# Fitting an antibody Fv to YojE

The starting design is an antibody Fv that sits across helices and adjoining loops of YojE, a protein from Bacillales. Every structure and binding outcome here is a prediction drawn from a computed interface, and none is measured.

Target sequence: MTENDTSEELLQAYLNIWNNRSVQHEHQQGKKGILSELVRRELLDENAHPRVRKSVYEKFYYSMKRLAESDLSSDKIHALTTVYLSEMEQLT

Starting design: VH: QVQLVQSGAEVKKPGASVKVSCKASGYTFTDLYMNWVRQATGQGLEWMGWIYPGKGLTGYAQKFQGRVTMTRNTSISTAYMELSSLRSEDTAVYYCARDMDVPFSNAMDYWGQGTTVTVSS VL: QSVLTQPPSVSAAPGQKVTISCSGSSSNIGSKGVSWYQQLPGTAPKLLIYDNSLRPSGIPDRFSGSKSGTSATLGITGLQTGDEADYYCGTRDSSGELHQVFGGGTKLTVL

Backbone model:
């Protein structure tokens, strides 16, 4: 499995954990940084109104719960957890 | 199977109010922002505001502050938009549109069929 | 006047490529993800692209999106007569209040 194949698979795995049944995500450029950017945006809760915005720690908790409840393989769960931890270290 | 079904066409006189409904199905109504967007004949899309049905929190475009009220009834998964003090310039198709179910975008992935509101004297 | 600027119309022959531009500012396109919507005559808008370049399921790969600075571009290759529609760009403003803004729309004609 090439490194590019793994990065694209991991991005697709991340996109697939959301309840978006009629909208599936296709990556047009296989950049590793897109996944990190999406995870960062999730953790910062940038798409919620400030009055209901959650802390980065609360978002991390819900994200780990979503990963644990997902259909993903243990390898993908571990890899995504590593991405979340890396972004948490940068934000805290 | 996400579906947004809007109420039927309305004809109103200037100065009246209109209330358009949008019934959601196929997802958890309280989880996602609902937007209202209008479009006059031959014109572009104009965003009016959002409601977050889980908390009833709203945000309105400045142009509509004071004339628009967005509400919901969570027991029937229905959002409402009421526009008061109608003018002929309010003649448009009114759409409801939900935010995508992802944490990193506010793009609108499902739209209602539209409700035509005609304001004429 | 629309907050985001699009050309009012573009045209190209079947099978060709066309691009549609969307110009904004640092307070919207420069800092927020761009979406693109297709509106066929008499229908509600349909999401084509979100977050600058991502395609929802069911949208063919001949539709593409990109962003550079404060401008965004929708690309359409292999044009078909069924692509005749109005196309709108959209994004958020930077206020933190989740306000959305749209471009004025671009009418695509396939000749």
């Amino acid at each position: 499995m090439t490194e590019n194949d793994t990065s694209e698979e991991l991005l697709q795995a991340y996109l697939n954990i959301w309840n978006n049944r009629s909208v599936q995500h296709e990556h047009q450029q296989g950049k590793k940084g897109i996944l990190s950017e999406l995870v960062r945006r999730e953790l910062l809760d940038e798409n919620a109104h400030p009055r209901v915005r959650k802390s980065v720690y609360e978002k991390f908790y819900y994200s780990m719960k979503r990963l644990a409840e997902s259909d993903l393989s243990s390898d993908k769960i571990h890899a995504l957890t590593t991405v979340y931890l890396s972004e948490m270290e940068q934000l805290t | 199977q996400v579906q947004l079904v809007q109420s039927g066409a309305e004809v109103k006189k200037p100065g009246a109010s209109v209330k358009v409904s949008c019934k959601a199905s196929g997802y958890t109504f309280t989880d996602l922002y609902m937007n209202w967007v209008r479009q006059a004949t031959g014109q572009g899309l104009e965003w009016m505001g959002w409601i977050y049905p889980g908390k009833g929190l709203t945000g309105y475009a400045q142009k509509f502050q004071g004339r628009v009220t967005m509400t919901r009834n969570t027991s029937i998964s229905t959002a409402y938009m009421e526009l008061s003090s109608l003018r002929s310039e309010d003649t448009a198709v009114y759409y409801c549109a939900r935010d995508m179910d992802v944490p990193f975008s506010n793009a609108m992935d499902y739209w209602g069929q539209g409700t035509t509101v005609t304001v004429s004297s | 006047q629309s907050v985001l600027t699009q050309p009012p119309s573009v045209s190209a022959a079947p099978g060709q490529k066309v691009t549609i531009s969307c110009s904004g500012s640092s307070s919207n396109i420069g800092s927020k993800g761009v979406s693109w919507y297709q509106q066929l005559p008499g229908t509600a808008p349909k999401l084509l692209i979100y977050d600058n370049s991502l395609r929802p399921s069911g949208i063919p790969d001949r539709f593409s999106g990109s962003k550079s600075g404060t401008s965004a571009t929708l690309g359409i290759t292999g044009l078909q007569t069924g692509d005749e529609a109005d196309y709108y760009c959209g994004t958020r403003d930077s206020s933190g209040e989740l306000h959305q803004v749209f471009g004025g729309g671009t009418k695509l004609t396939v000749l």

Numbering is sequential along each chain. In CDR-H3, heavy-chain Phe104 rests against target Tyr14, Leu15, Leu38 and Arg41, while heavy-chain Val102 and Pro103 meet target Trp18. Both antibody chains gather around the target loop carrying Asn47, Ala48 and His49. Light-chain CDR-L2 reaches target Arg41 and the loop around target Glu26. Each trial is compared with the parent, the best design up to that point.

## Trial 1: Light-chain E97R

Light-chain E97R is predicted to bind more weakly. In CDR-L3, Glu97 lies against target His49 and hydrogen-bonds to it, whereas arginine only grazes it. A long, positive side chain may be unwelcome beside a target loop that already carries Arg51 and Arg53.

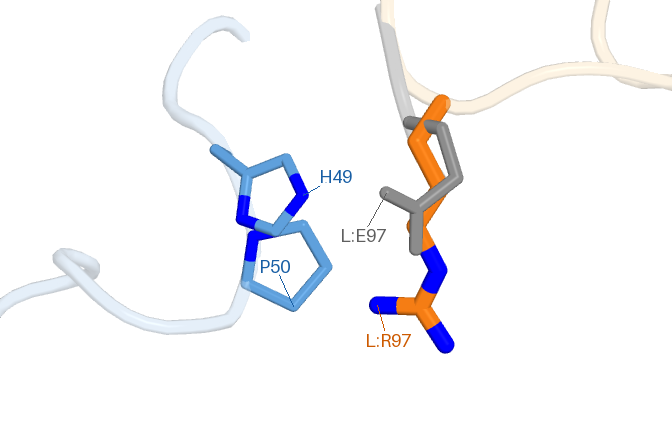
Light-chain E97R beside target His49 and Pro50, with the old side chain gray, the new one orange and target residues blue. Each close-up shows one of several predicted models, with close polar atoms joined by dashes; the description keeps to bonds found in a majority of the models.

## Trial 2: Light-chain E97N

With light-chain E97N, predicted affinity is about unchanged, and the parent stays. Asparagine gives up the packing against target His49 but preserves the hydrogen bond, suggesting that a negative charge is dispensable here.

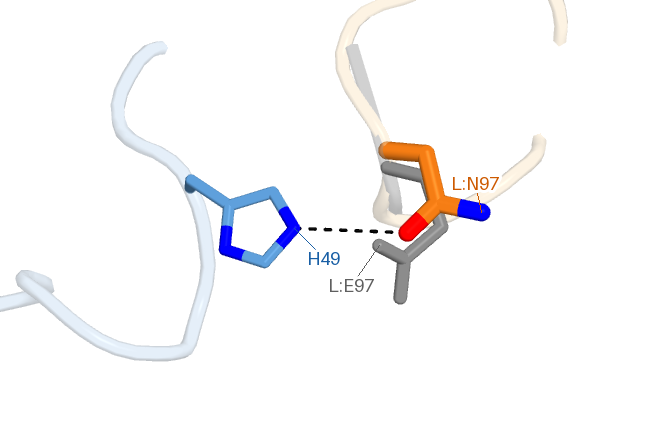
Light-chain E97N beside target His49.

## Trial 3: Light-chain S53F

Predicted affinity rises with light-chain S53F, which is carried forward. In CDR-L2, Ser53 scarcely reaches target Gln28, while phenylalanine lies against both Gln28 and Ile34, plausibly burying nonpolar surface that serine leaves exposed.

The pose also shifts. Light-chain Tyr50 now meets and hydrogen-bonds to target Ser22, and light-chain Arg55 loses its salt bridge to target Glu26 while gaining a backbone hydrogen bond to Val23.

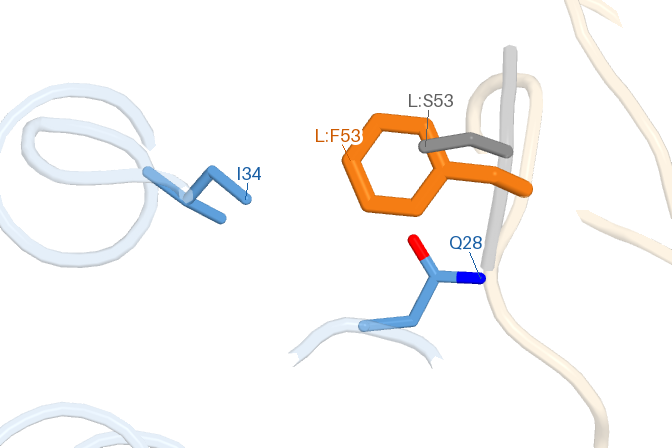
Light-chain S53F with target Gln28 and Ile34.

## Trial 4: Heavy-chain P103Y, light-chain Y50R

Heavy-chain P103Y with light-chain Y50R is predicted to bind far more weakly. In the parent, the proline fits against target Trp18 and Glu42, and the framework tyrosine against target Ser22. The variant has no reliable modeled placement. Losing proline's rigidity could disturb CDR-H3, but this pair does not isolate that effect.

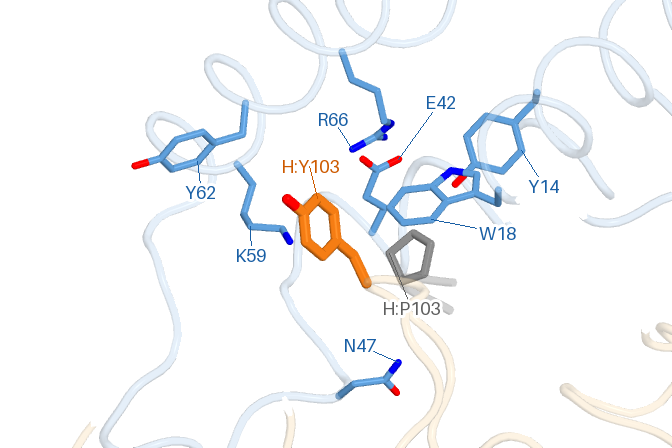
Heavy-chain P103Y among target residues including Trp18, Glu42 and Asn47.

## Trial 5: Heavy-chain Y33L

Heavy-chain Y33L makes predicted affinity fall sharply. This CDR-H1 tyrosine touches target Ala48 and hydrogen-bonds to the His49 backbone. Leucine has neither ring nor hydroxyl, which may explain the loss, although the resulting pose is too uncertain to interpret.

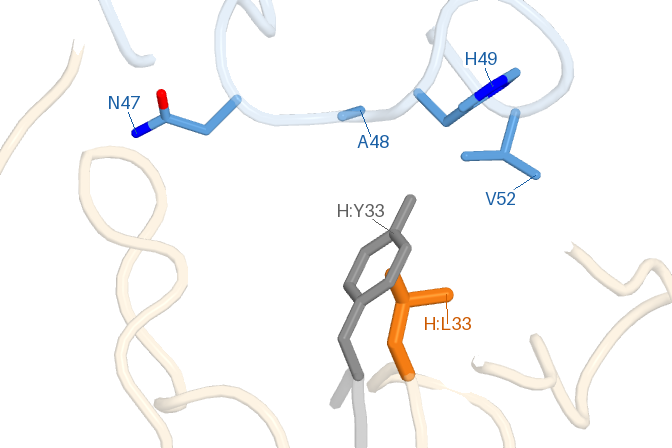
Heavy-chain Y33L near target Asn47, Ala48, His49 and Val52.

## Trial 6: Light-chain L98W

The light-chain L98W variant is predicted to bind more weakly. Tryptophan keeps this CDR-L3 position against target Asn47, Ala48 and His49 and adds Pro50, but heavy-chain Phe104 loses its packing against target Arg41. Extra bulk at the loop may compromise the fit on the helices.

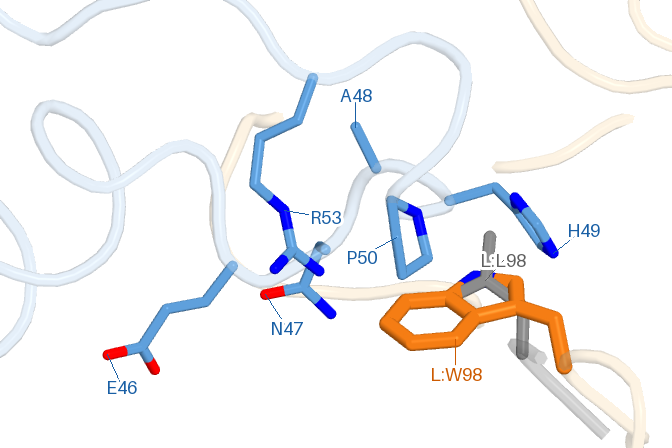
Light-chain L98W along the target loop from Glu46 to Pro50.

## Trial 7: Heavy-chain F104Y/N106L, light-chain L54F

Predicted affinity falls steeply with heavy-chain F104Y/N106L and light-chain L54F. The new tyrosine adds contact with target Trp18, and the new phenylalanine with target Leu38. However, leucine cannot reproduce the hydrogen bonds from heavy-chain Asn106 to target Asn47, and light-chain Tyr50 leaves target Ser22. Crowding or lost polar contacts could be responsible.

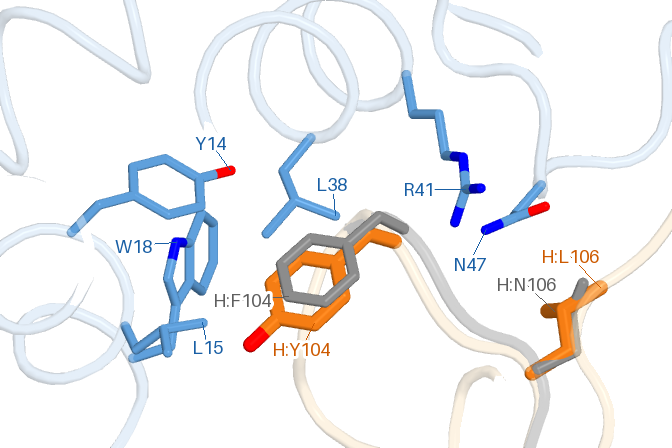
Heavy-chain F104Y/N106L with target residues including Trp18, Arg41 and Asn47.

## Trial 8: Light-chain Y50R

On its own, light-chain Y50R is predicted to bind much more weakly. The ring that met target Ser22 is gone, and no dependable pose emerges. A flexible cation probably substitutes poorly for an aromatic group here. This replacement could by itself account for trial 4.

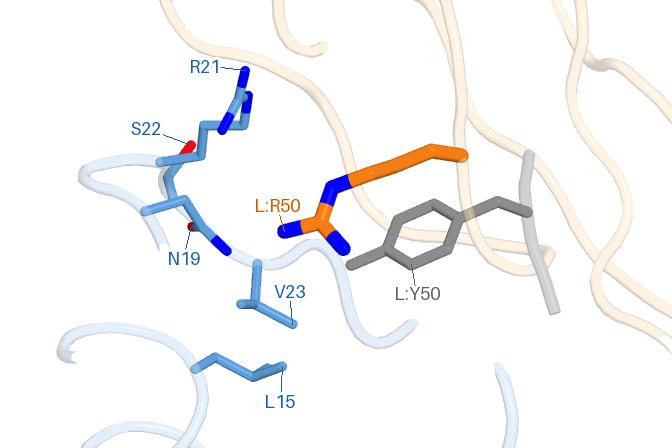
Light-chain Y50R near target Leu15, Arg21 and Ser22.

## Trial 9: Heavy-chain Y33L/D109E, light-chain S57A

Combining heavy-chain Y33L/D109E with light-chain S57A makes predicted affinity fall. The longer heavy-chain Glu109 forms a salt bridge with target Arg21, but light-chain position 57 loses its backbone hydrogen bond to that residue, and heavy-chain Leu33 has no lasting contact. The setback is milder than with Y33L alone, so the other replacements may partly compensate.

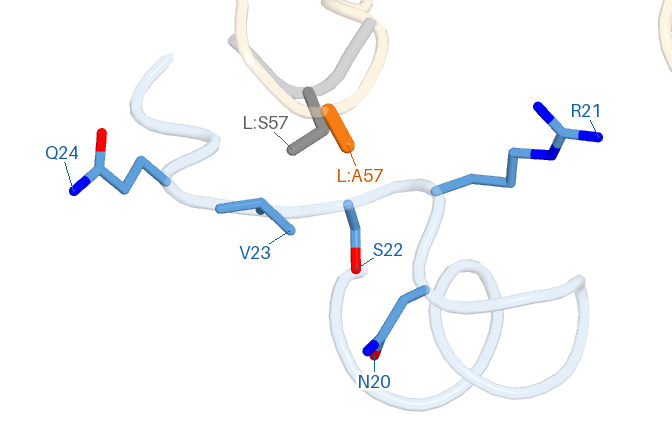
Light-chain S57A beside the target stretch from Asn20 to Gln24.

## Trial 10: Heavy-chain F104K/N106Y, light-chain Y50L

Heavy-chain F104K/N106Y with light-chain Y50L is predicted to bind far more weakly. The complex cannot be modeled with confidence. Lysine puts a charge where phenylalanine met target Tyr14, Leu15 and Leu38, a likely penalty. The partners of target Asn47 and Ser22 change too, so the cause remains unresolved.

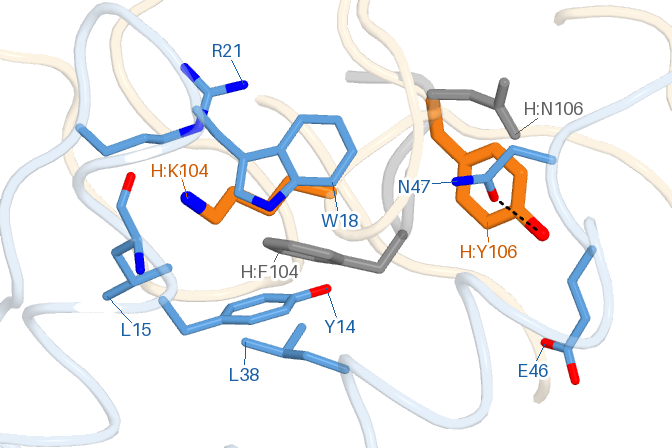
Heavy-chain F104K/N106Y with target residues including Tyr14, Leu15, Leu38 and Asn47.

## Trial 11: Heavy-chain N106H, light-chain D51E/L54P

With heavy-chain N106H and light-chain D51E/L54P, predicted affinity falls sharply. The original residues respectively hydrogen-bond to target Asn47, form a salt bridge with Arg41 and touch Leu15. Proline may distort CDR-L2, but without a trustworthy pose this is conjecture.

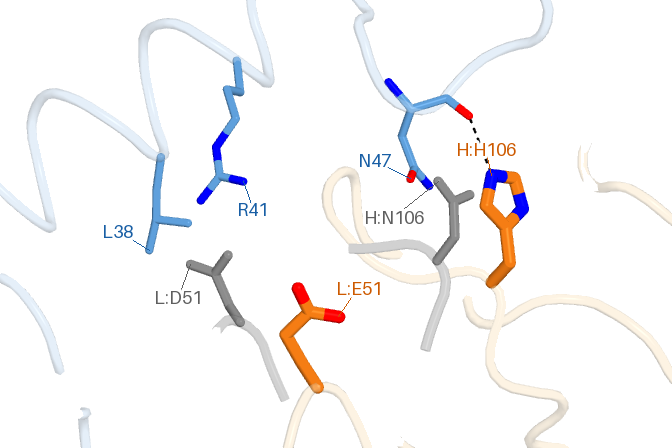
Heavy-chain N106H and light-chain D51E near target Leu38, Arg41 and Asn47.

## Trial 12: Heavy-chain Y33L/W50V/S105A

Heavy-chain Y33L/W50V/S105A is predicted to bind more weakly. Two aromatic partners of target His49 become smaller aliphatic residues that no longer hold it, and the pose shifts. The heavy-chain Ala105 backbone gains a hydrogen bond to target Asn47, while heavy-chain Asn106 loses its own. The contacts do not explain why this costs less than Y33L alone.

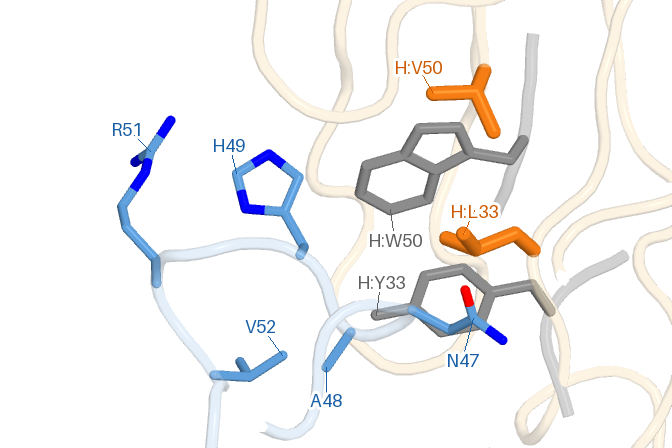
Heavy-chain Y33L/W50V around target Asn47, Ala48 and His49.

## Trial 13: Heavy-chain D99N, light-chain D51Y

Heavy-chain D99N with light-chain D51Y is predicted to bind more tightly and becomes the parent. Light-chain Asp51 offered a salt bridge to target Arg41. Tyrosine instead hydrogen-bonds to target Glu37 and Arg41 and lays its ring against Leu38 and Arg41, which appears to suit this partly charged, partly nonpolar helix face. Heavy-chain position 99 has no persistent target contact either way, though it could contribute indirectly.

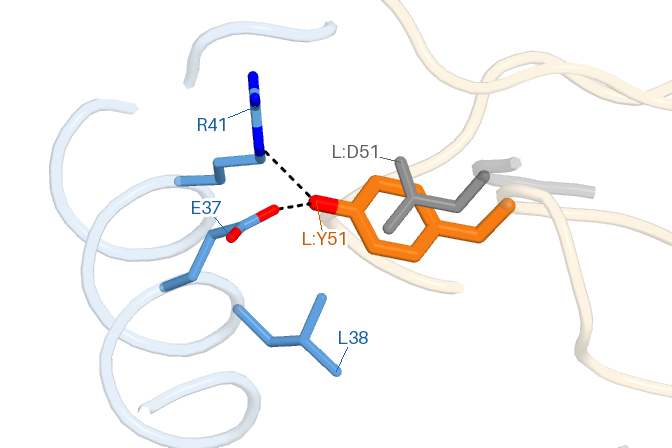
Light-chain D51Y with target Glu37, Leu38 and Arg41.

## Trial 14: Heavy-chain Y33H, light-chain L54Y/L98T

Heavy-chain Y33H with light-chain L54Y/L98T brings a large fall in predicted affinity. Histidine touches target Ala48 but lacks tyrosine's hydrogen bond to the His49 backbone, and threonine only brushes the loop that leucine covered. Light-chain Tyr54 still meets target Leu15. A loosened hold on the His49 loop from both chains is a plausible cause.

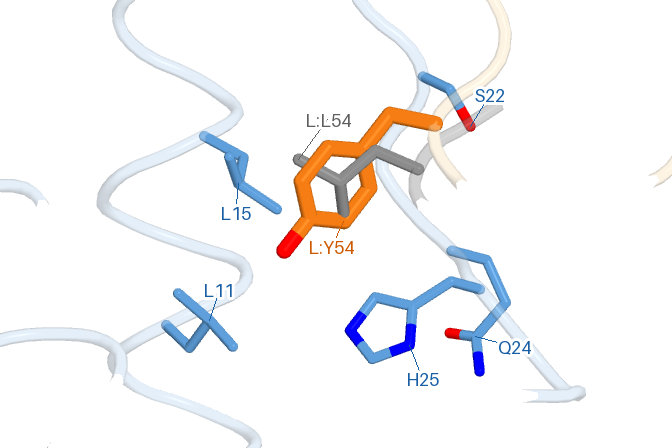
Light-chain L54Y among target residues including Leu15, Gln24 and His25.

## Trial 15: Light-chain E97Y/L98G

Predicted affinity falls with light-chain E97Y/L98G. Tyrosine spreads over target Ala48, His49 and Pro50 and hydrogen-bonds to the loop backbone. Glycine, however, gives up leucine's packing, and heavy-chain Asn106 loses its hydrogen bonds to target Asn47. The new contacts apparently fail to offset these losses.

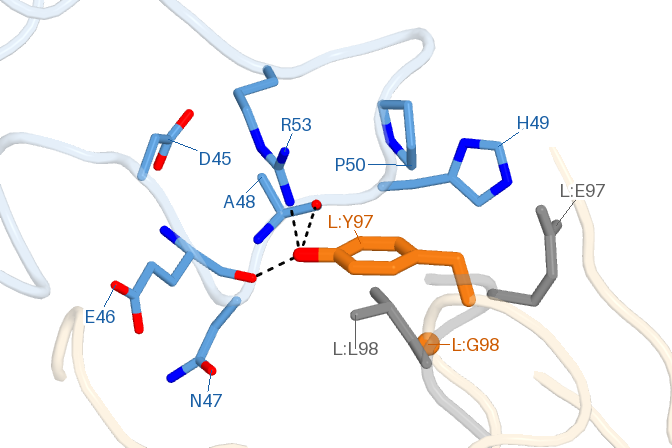
Light-chain E97Y/L98G along the target stretch from Asp45 to Pro50.

## Trial 16: Heavy-chain N106Q, light-chain Y50F/G96A

Heavy-chain N106Q with light-chain Y50F/G96A is predicted to bind more tightly, and all three replacements are kept. Their direct contacts do not explain this: glutamine loses the hydrogen bonds to target Asn47, phenylalanine leaves target Ser22, and alanine loses glycine's faint touch on target His49 and Pro50.

Elsewhere, backbone hydrogen bonds appear from heavy-chain Pro103 to target Asn47 and from light-chain Ser31 to target Arg41, and light-chain Leu54 reaches target His25. The benefit may lie in how these neighbors settle.

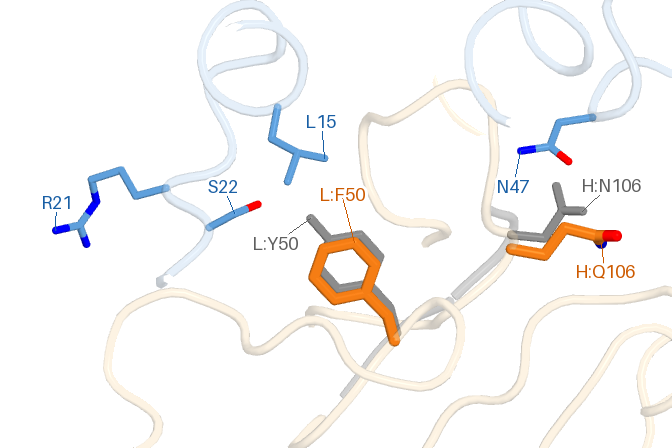
Light-chain Y50F and heavy-chain N106Q with target Leu15, Arg21, Ser22 and Asn47.

## The resulting design

The best design carries heavy-chain D99N/N106Q and light-chain Y50F/D51Y/S53F/G96A. It is predicted to bind far more tightly than the starting design, with a confidently modeled interface.

Final design: VH: QVQLVQSGAEVKKPGASVKVSCKASGYTFTDLYMNWVRQATGQGLEWMGWIYPGKGLTGYAQKFQGRVTMTRNTSISTAYMELSSLRSEDTAVYYCARNMDVPFSQAMDYWGQGTTVTVSS VL: QSVLTQPPSVSAAPGQKVTISCSGSSSNIGSKGVSWYQQLPGTAPKLLIFYNFLRPSGIPDRFSGSKSGTSATLGITGLQTGDEADYYCGTRDSSAELHQVFGGGTKLTVL

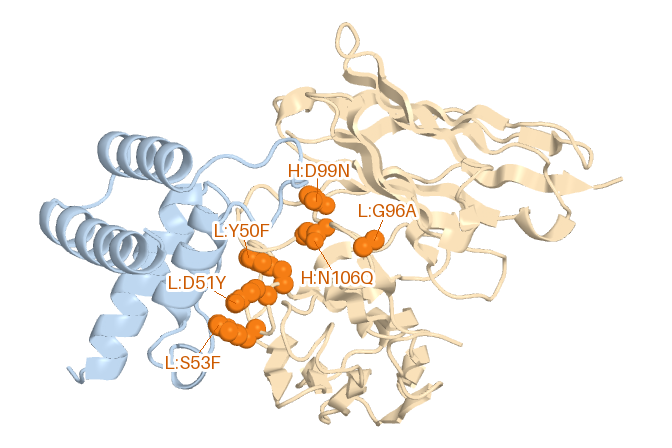
The final complex, with the target pale blue, the binder pale orange and side chains that differ from the start as orange spheres.

## What YojE wants from a binder

On the target helices, the predictions favor aromatic and nonpolar cover. Heavy-chain Val102, Pro103 and Phe104 occupy the patch around target Leu15, Trp18 and Leu38. Light-chain Phe53 extends that cover to target Ile34 and is the only gain isolated by a single replacement. Light-chain Tyr51 adds a ring that also hydrogen-bonds to target Glu37 and Arg41.

At the target His49 loop, they favor heavy-chain Tyr33 for its ring and hydroxyl, with heavy-chain Trp50 alongside, and a medium-sized hydrophobe, leucine, at light-chain position 98. Light-chain position 97 accepts glutamate or asparagine. Light-chain position 50 fares best as an aromatic, although its hydrogen bond, like those of heavy-chain Asn106, can be given up in a suitable combination.

The predictions argue against arginine at light-chain 50 or 97, leucine at heavy-chain 33 and tryptophan at light-chain 98. Less directly, from combined replacements, they also discourage lysine at heavy-chain 104, proline at light-chain 54 and shrinking light-chain Leu98.